The target is the chemotaxis protein CheW from Polyangiaceae.

Target sequence: MRVFVEPESSPGGGLSAEENELLRLRAARYALAAEEQATDITDAVIFRRGQAKYAMPLVALREVRPLRSFCRIPCASPSVPGILHFRGEILSLHDLAAFMEPAIDAADPAWVIVVEHQGERIGLAADEVLDVERHSAKSVQSLPITFGDRGAICDGLLADGTVLLSAPRMFHADAFFSAF

Starting binder: MKEKYKNYFERVFGKIDDEEQFDELEENLREYAKEFGDPDEFFEGVLELLKELKEELEKKKKQ

In silico complex, binder last:
Amino acid sequence: MRVFVEPESSPGGGLSAEENELLRLRAARYALAAEEQATDITDAVIFRRGQAKYAMPLVALREVRPLRSFCRIPCASPSVPGILHFRGEILSLHDLAAFMEPAIDAADPAWVIVVEHQGERIGLAADEVLDVERHSAKSVQSLPITFGDRGAICDGLLADGTVLLSAPRMFHADAFFSAF
Amino acid sequence: MKEKYKNYFERVFGKIDDEEQFDELEENLREYAKEFGDPDEFFEGVLELLKELKEELEKKKKQ
Repeated sequence: MRVFVEPESSPGGGLSAEENELLRLRAARYALAAEEQATDITDAVIFRRGQAKYAMPLVALREVRPLRSFCRIPCASPSVPGILHFRGEILSLHDLAAFMEPAIDAADPAWVIVVEHQGERIGLAADEVLDVERHSAKSVQSLPITFGDRGAICDGLLADGTVLLSAPRMFHADAFFSAF
Repeated sequence: MKEKYKNYFERVFGKIDDEEQFDELEENLREYAKEFGDPDEFFEGVLELLKELKEELEKKKKQ
């Protein structure tokens, strides 16, 4: 008969009270850092209009659909070519290329991106809807000074040169919003 | 007609200063509305608001 008492399983020896507290503090710091990183991340739809790519944060996005037809506004600003019917409402249709690249004759758009801010909605004309991409607020670069007044609707540039739009700024920029 | 649409249309259309532009916009809207069939009542409401804006322009020109 063998009787021996095996020690409790304590691999590598136990941790001291100081070591356990340090591990808890480090775990709390990692959890806080992860939470901060998650709140800095924004999803945005990426689309092309004219020669530029744009990003619109998903919080403002309501729908993406093919642009079939719209009602033209005669003699309006090229930035607001018309209005369209959307789910029982009338929305203005806005052309970023006319606003951002006025020297360029952009092709007829194929898509409309419906965006909303504080209960108001507009449509953005697009040639192509590409993807939904994530970006960090810390990665957003300042606009070049050459943007001038066109920067009034933007928050900055993404690393690849994509123009990051701001729905709050866009809805408050009369030069972009008004058809005349 | 909703108050929301009146304010919205004033921001978009309120600087139209030519009655012919209002007439052309009305014509374009009627043509566009044909694509939706029912409810015509919604588009008639929008057209009524445009008529009000046109009348306001005409009053200002006579003063």

Every structure here is a model, so read each effect on binding as a prediction rather than a measurement.

Q: What happens when the starting binder, our reference, takes the mutations Tyr32 to Leu and Glu35 to Lys?

A: Predicted affinity decreases sharply, and the reference stays. In its second helix, Tyr32 lies against target Ser69, Phe70, Cys71, Leu84 and His85, hydrogen-bonding to the His85 backbone, while Glu35 hydrogen-bonds to target Ser69. The mutant cannot be placed reliably, perhaps because leucine lacks tyrosine's reach and hydroxyl, though the charge reversal may contribute.

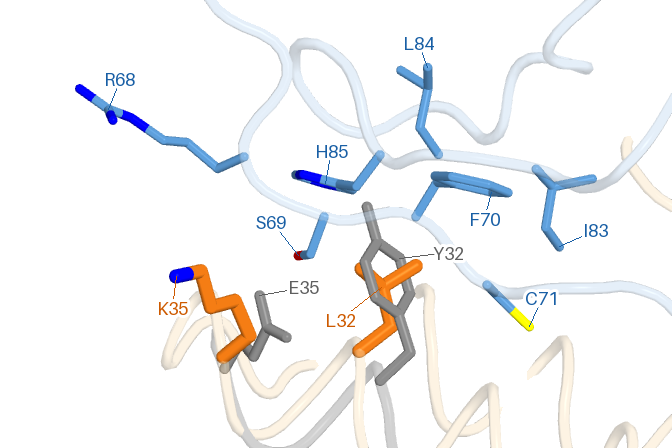
Tyr32 to Leu and Glu35 to Lys near target Ser69, Cys71 and His85, with old side chains gray, new ones orange and target residues blue. The close-ups each come from a single predicted structure, whose polar contacts are dashed; the description keeps to bonds found in a majority of the models.

Q: What about Tyr8 to Met with Ile16 to Leu?

A: The pair is predicted to be tolerated, leaving the reference unchanged. In the first helix, Met8 trades tyrosine's hydrogen bonds to target Ser92 and contact with Phe177 for contact with Ile90. In the following loop, residue 16 lets go of target Phe180. New hydrophobic packing may offset the losses.

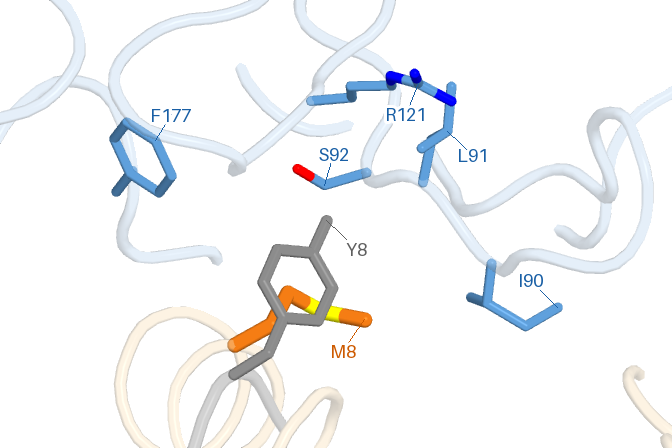
Tyr8 to Met beside target Ile90, Ser92 and Phe177.

Q: How do Lys15 to Ser and Phe42 to Glu fare?

A: Predicted affinity increases, making this the reference. Loop residue 15 leaves target Phe180 and only grazes Ala179. In the third helix, Phe42 covered target His85, Gly88, Glu89 and Ile90, whereas Glu42 retains just Ile90. Binder Tyr8 gains a hydrogen bond to the target's Arg121 backbone, so a small repositioning may outweigh the lost packing.

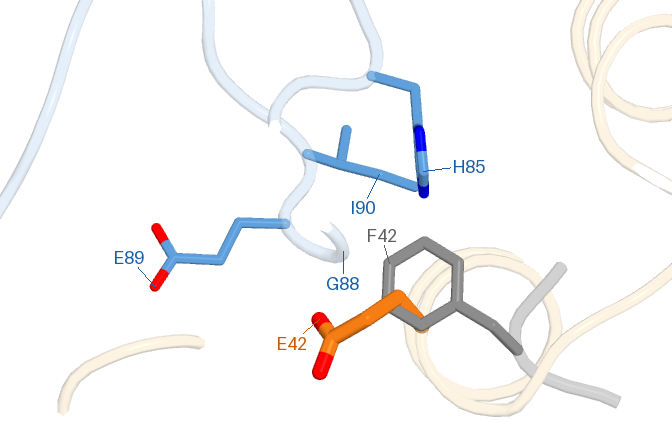
Phe42 to Glu beside target His85, Glu89 and Ile90.

Q: What follows from Tyr5 to Lys and Leu25 to Met?

A: This design is superior by the score and becomes the reference. Tyr5 only brushed target Glu89 and Ile90, and Lys5 has no lasting partner. In the second helix, Met25 meets target Ile73 and Pro74, as leucine did. Flexible methionine may fit this hydrophobic loop more comfortably, but neither mutation can be credited alone.

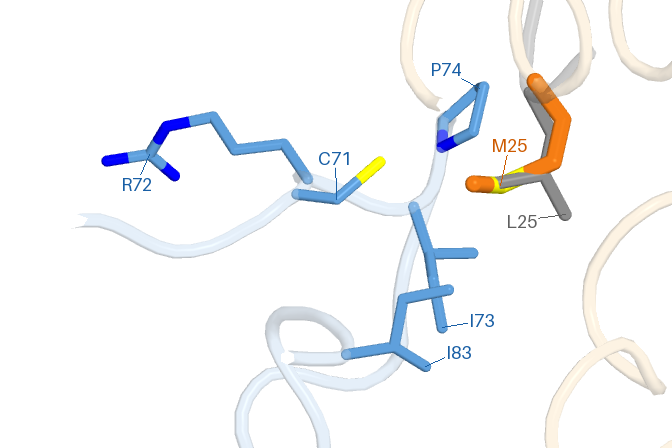
Leu25 to Met near target Ile73, Pro74 and Ile83.

Q: Suppose we change Ile16 to Pro and Glu42 to Leu?

A: The combination is predicted to be severely damaging and is dropped. In the reference, Ile16 now rests on target Ile73, and Glu42 on Glu89 and Ile90. No dependable complex emerges for the mutant. Proline may distort the binder's loop, although leucine's part cannot be separated.

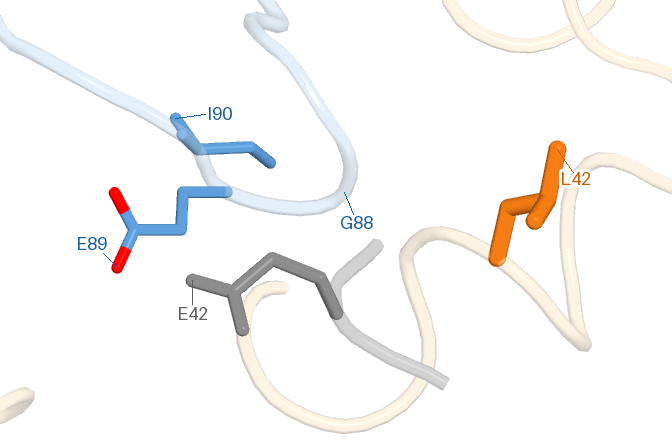
Glu42 to Leu, overlaid on the reference pose, near target Glu89 and Ile90.

Q: What do Phe13 to His and Tyr32 to Phe do?

A: Predicted affinity is far lower, so the reference holds. Phe13 contacts target Ile73, a greasy partner for polar histidine, and Phe32 lacks the hydroxyl that presumably bonds to the target's His85 backbone. With the mutant's placement uncertain, either change could be responsible.

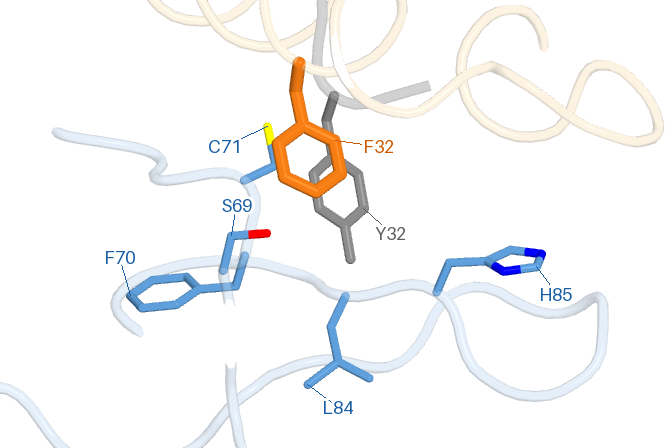
Tyr32 to Phe beside target Phe70, Leu84 and His85.

Q: And Lys4 to Tyr with Val12 to His?

A: The design is inferior by the score and is set aside. Residue 4 is marginal either way, skimming target Glu120. Val12 touches target Ser92, while His12 also hydrogen-bonds to it and to the Phe177 backbone, and binder Lys5 gains a salt bridge with target Glu89. These bonds may not repay the cost of burying a larger, polar ring.

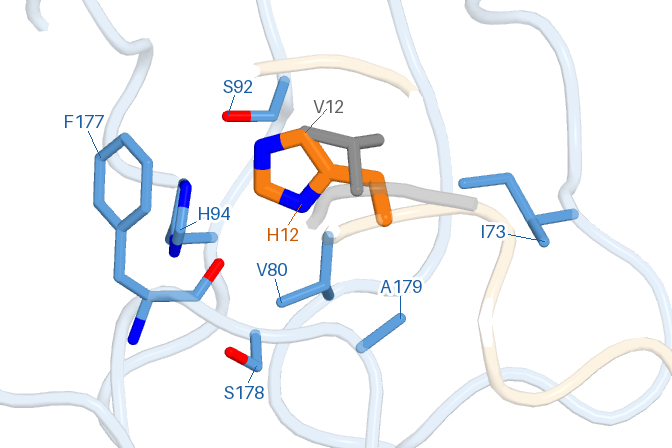
Val12 to His near target Ser92 and Phe177.

Q: Where do Lys2 to Ser and Ile16 to Met lead?

A: They are predicted to be advantageous, giving a new reference. Residue 2 has no stable target contact before or after. Met16 keeps target Ile73 and adds Pro74, while binder Glu24 gains a salt bridge with target Arg72. The longer, unbranched side chain plausibly helps, though it is not tested alone.

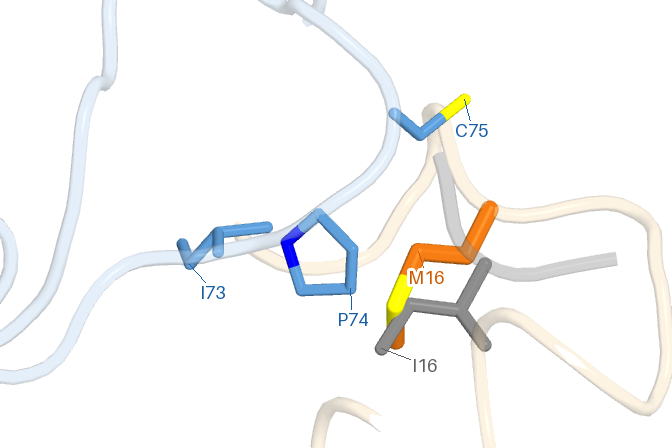
Ile16 to Met beside target Ile73, Pro74 and Cys75.

Q: What comes of Val12 to Ile and Gln21 to Leu?

A: Predicted affinity decreases, and we keep the reference. Ile12 still meets target Ser92, and Leu21, in the second helix, adds target Pro74 to glutamine's Cys75 contact. Despite gains elsewhere, binder Met16 loses Pro74, Val46 loses target Ile90, and Tyr8 loses its bond to target Arg121. The added hydrophobic bulk may shift the binder.

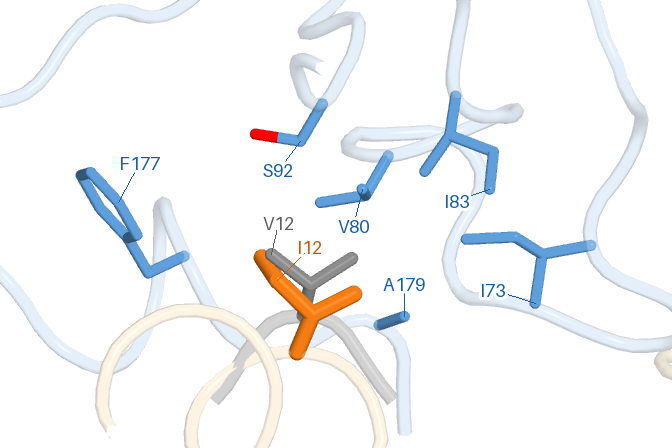
Val12 to Ile near target Val80, Ser92 and Phe177.

Q: What if Phe9 to Leu accompanies Gln21 to Leu?

A: Predicted affinity is much lower, and neither mutation is kept. Phe9 sits against target Ile90, which the smaller leucine scarcely reaches. Leu21 moves from target Cys75 to Pro74 and Phe180. Backbone hydrogen bonds appear at target Ser178 and Ala179, but the Met16 contact with Pro74 and the Glu24 bridge to target Arg72 disappear, suggesting a less favorable seating.

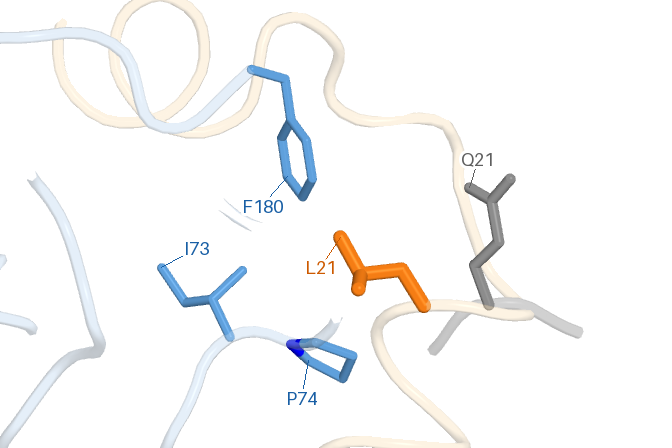
Gln21 to Leu, with the reference overlaid on the new pose, near target Pro74 and Phe180.

Q: How about Phe9 to Lys and Arg11 to Glu?

A: By the score this design is far inferior, so the reference remains. Arg11 forms a salt bridge with target Asp174, hydrogen-bonds to the Phe171 backbone and leans on Phe177. The mutant has no trustworthy binding geometry. Glutamate would likely repel Asp174, and Lys9 would bring charge to the target's hydrophobic Ile90.

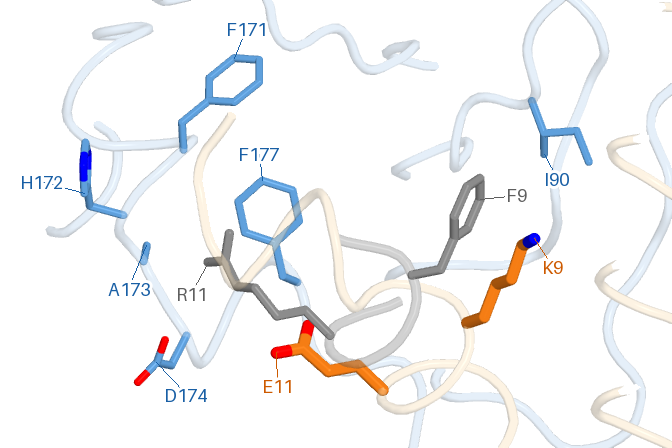
Arg11 to Glu and Phe9 to Lys near target Ile90, Asp174 and Phe177.

Q: What does Ser15 to Ala do together with Gln21 to Leu?

A: The pair is predicted to be damaging and is discarded. Ser15 hardly reaches target Cys75 and Ser77, whereas Ala15 contacts Phe180. Leu21 touches target Cys75 and Pro74, and binder Met16 loses Pro74, as in both earlier Leu21 designs. The two side chains may compete for that proline.

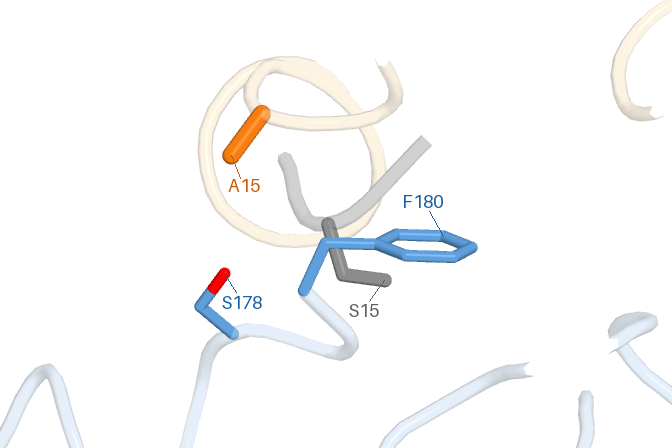
Ser15 to Ala, with the reference overlaid on the new pose, near target Ser178 and Phe180.

Q: What is the effect of Met16 to Phe and Phe43 to Ile?

A: Predicted affinity decreases steeply, and the reference stands. Phe16 preserves contact with target Ile73 and Pro74, but Ile43 gives up the ring's contact with target His85 and only skims Ile90. Binder Tyr8 also loses target Arg121 and Ile122. Weaker support from the third helix is one possible cause.

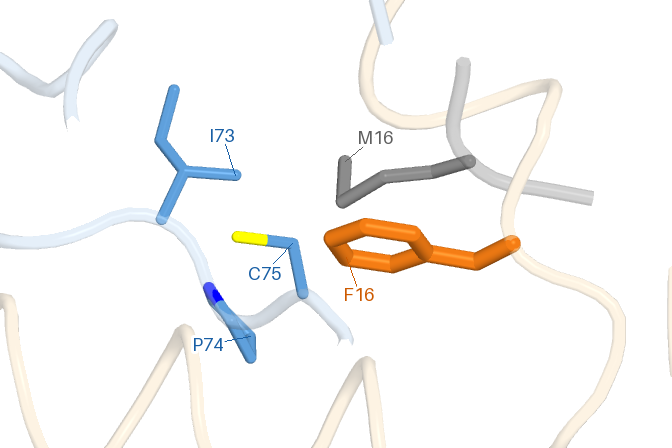
Met16 to Phe beside target Ile73, Pro74 and Cys75.

Q: And if we make Val12 to Tyr and Phe13 to Tyr?

A: These are predicted to be highly damaging and are not adopted. Val12 nestles against target Ser92 and Phe13 against Ile73, but the mutant's position is unresolved. Tyr12 may be too large, or the Tyr13 hydroxyl may suit its hydrophobic surroundings poorly.

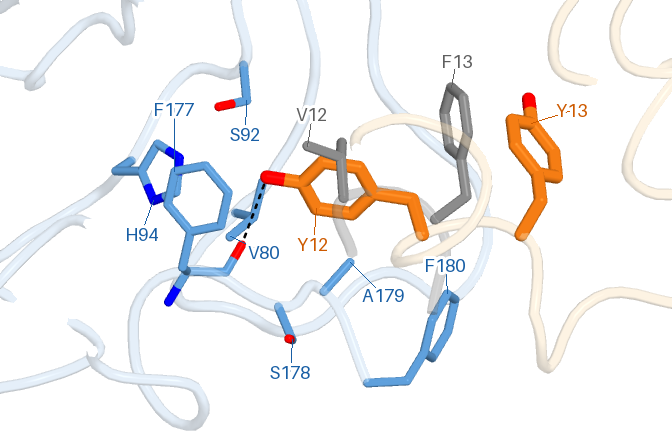
Val12 to Tyr and Phe13 to Tyr near target Val80, Ser92 and Phe177.

Q: What happens with Tyr8 to His and Glu42 to Gln?

A: Predicted affinity is essentially unchanged, and so is the reference. His8 keeps a hydrogen bond to target Ser92 and contact with Phe177, exchanging Arg121 and Ile122 for Glu120. Gln42 retains target Ile90 but not Glu89. Gains and losses elsewhere may cancel, and neither tyrosine nor the negative charge seems essential here.

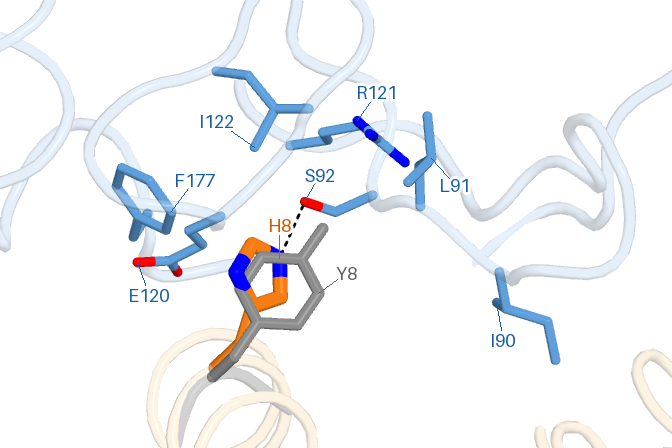
Tyr8 to His near target Ser92, Glu120 and Phe177.

The best design overall carries Lys2 to Ser, Tyr5 to Lys, Lys15 to Ser, Ile16 to Met, Leu25 to Met and Phe42 to Glu. Its predicted affinity is far higher than the starting binder's, and its interface is modeled with confidence.

Final binder: MSEKKKNYFERVFGSMDDEEQFDEMEENLREYAKEFGDPDEEFEGVLELLKELKEELEKKKKQ

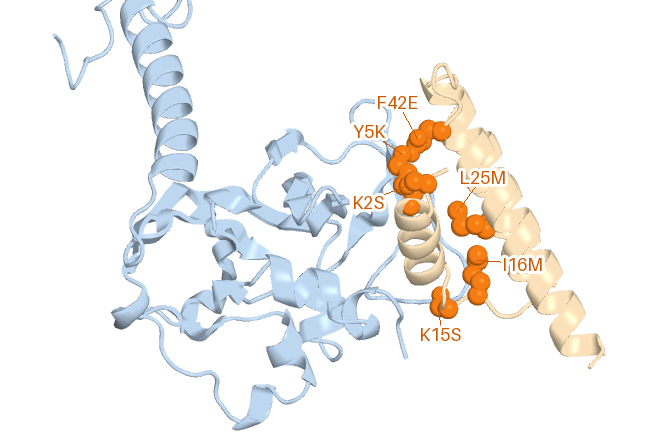
The final complex, with the target pale blue, the binder pale orange and side chains that differ from the start as orange spheres.

The predictions favor hydrophobic cover for the target's Ile73 and Pro74, supplied by binder Phe13, Met16 and Met25, with Glu24 pairing with target Arg72 alongside. They favor keeping aromatic rings at binder Phe9 and Phe43 against target Ile90, Tyr32 bonding to the target's His85 backbone, and positive Arg11 facing target Asp174. Binder position 12 appears to prefer a small side chain, while position 8 accepts variety and position 42 accepts a polar residue.

Since every mutation comes paired, the warnings are inferences: avoid proline at binder position 16, leucine at 21, extra bulk at 12, negative charge at 11, and shrinking or changing the polarity of the rings at 9, 13, 32 and 43.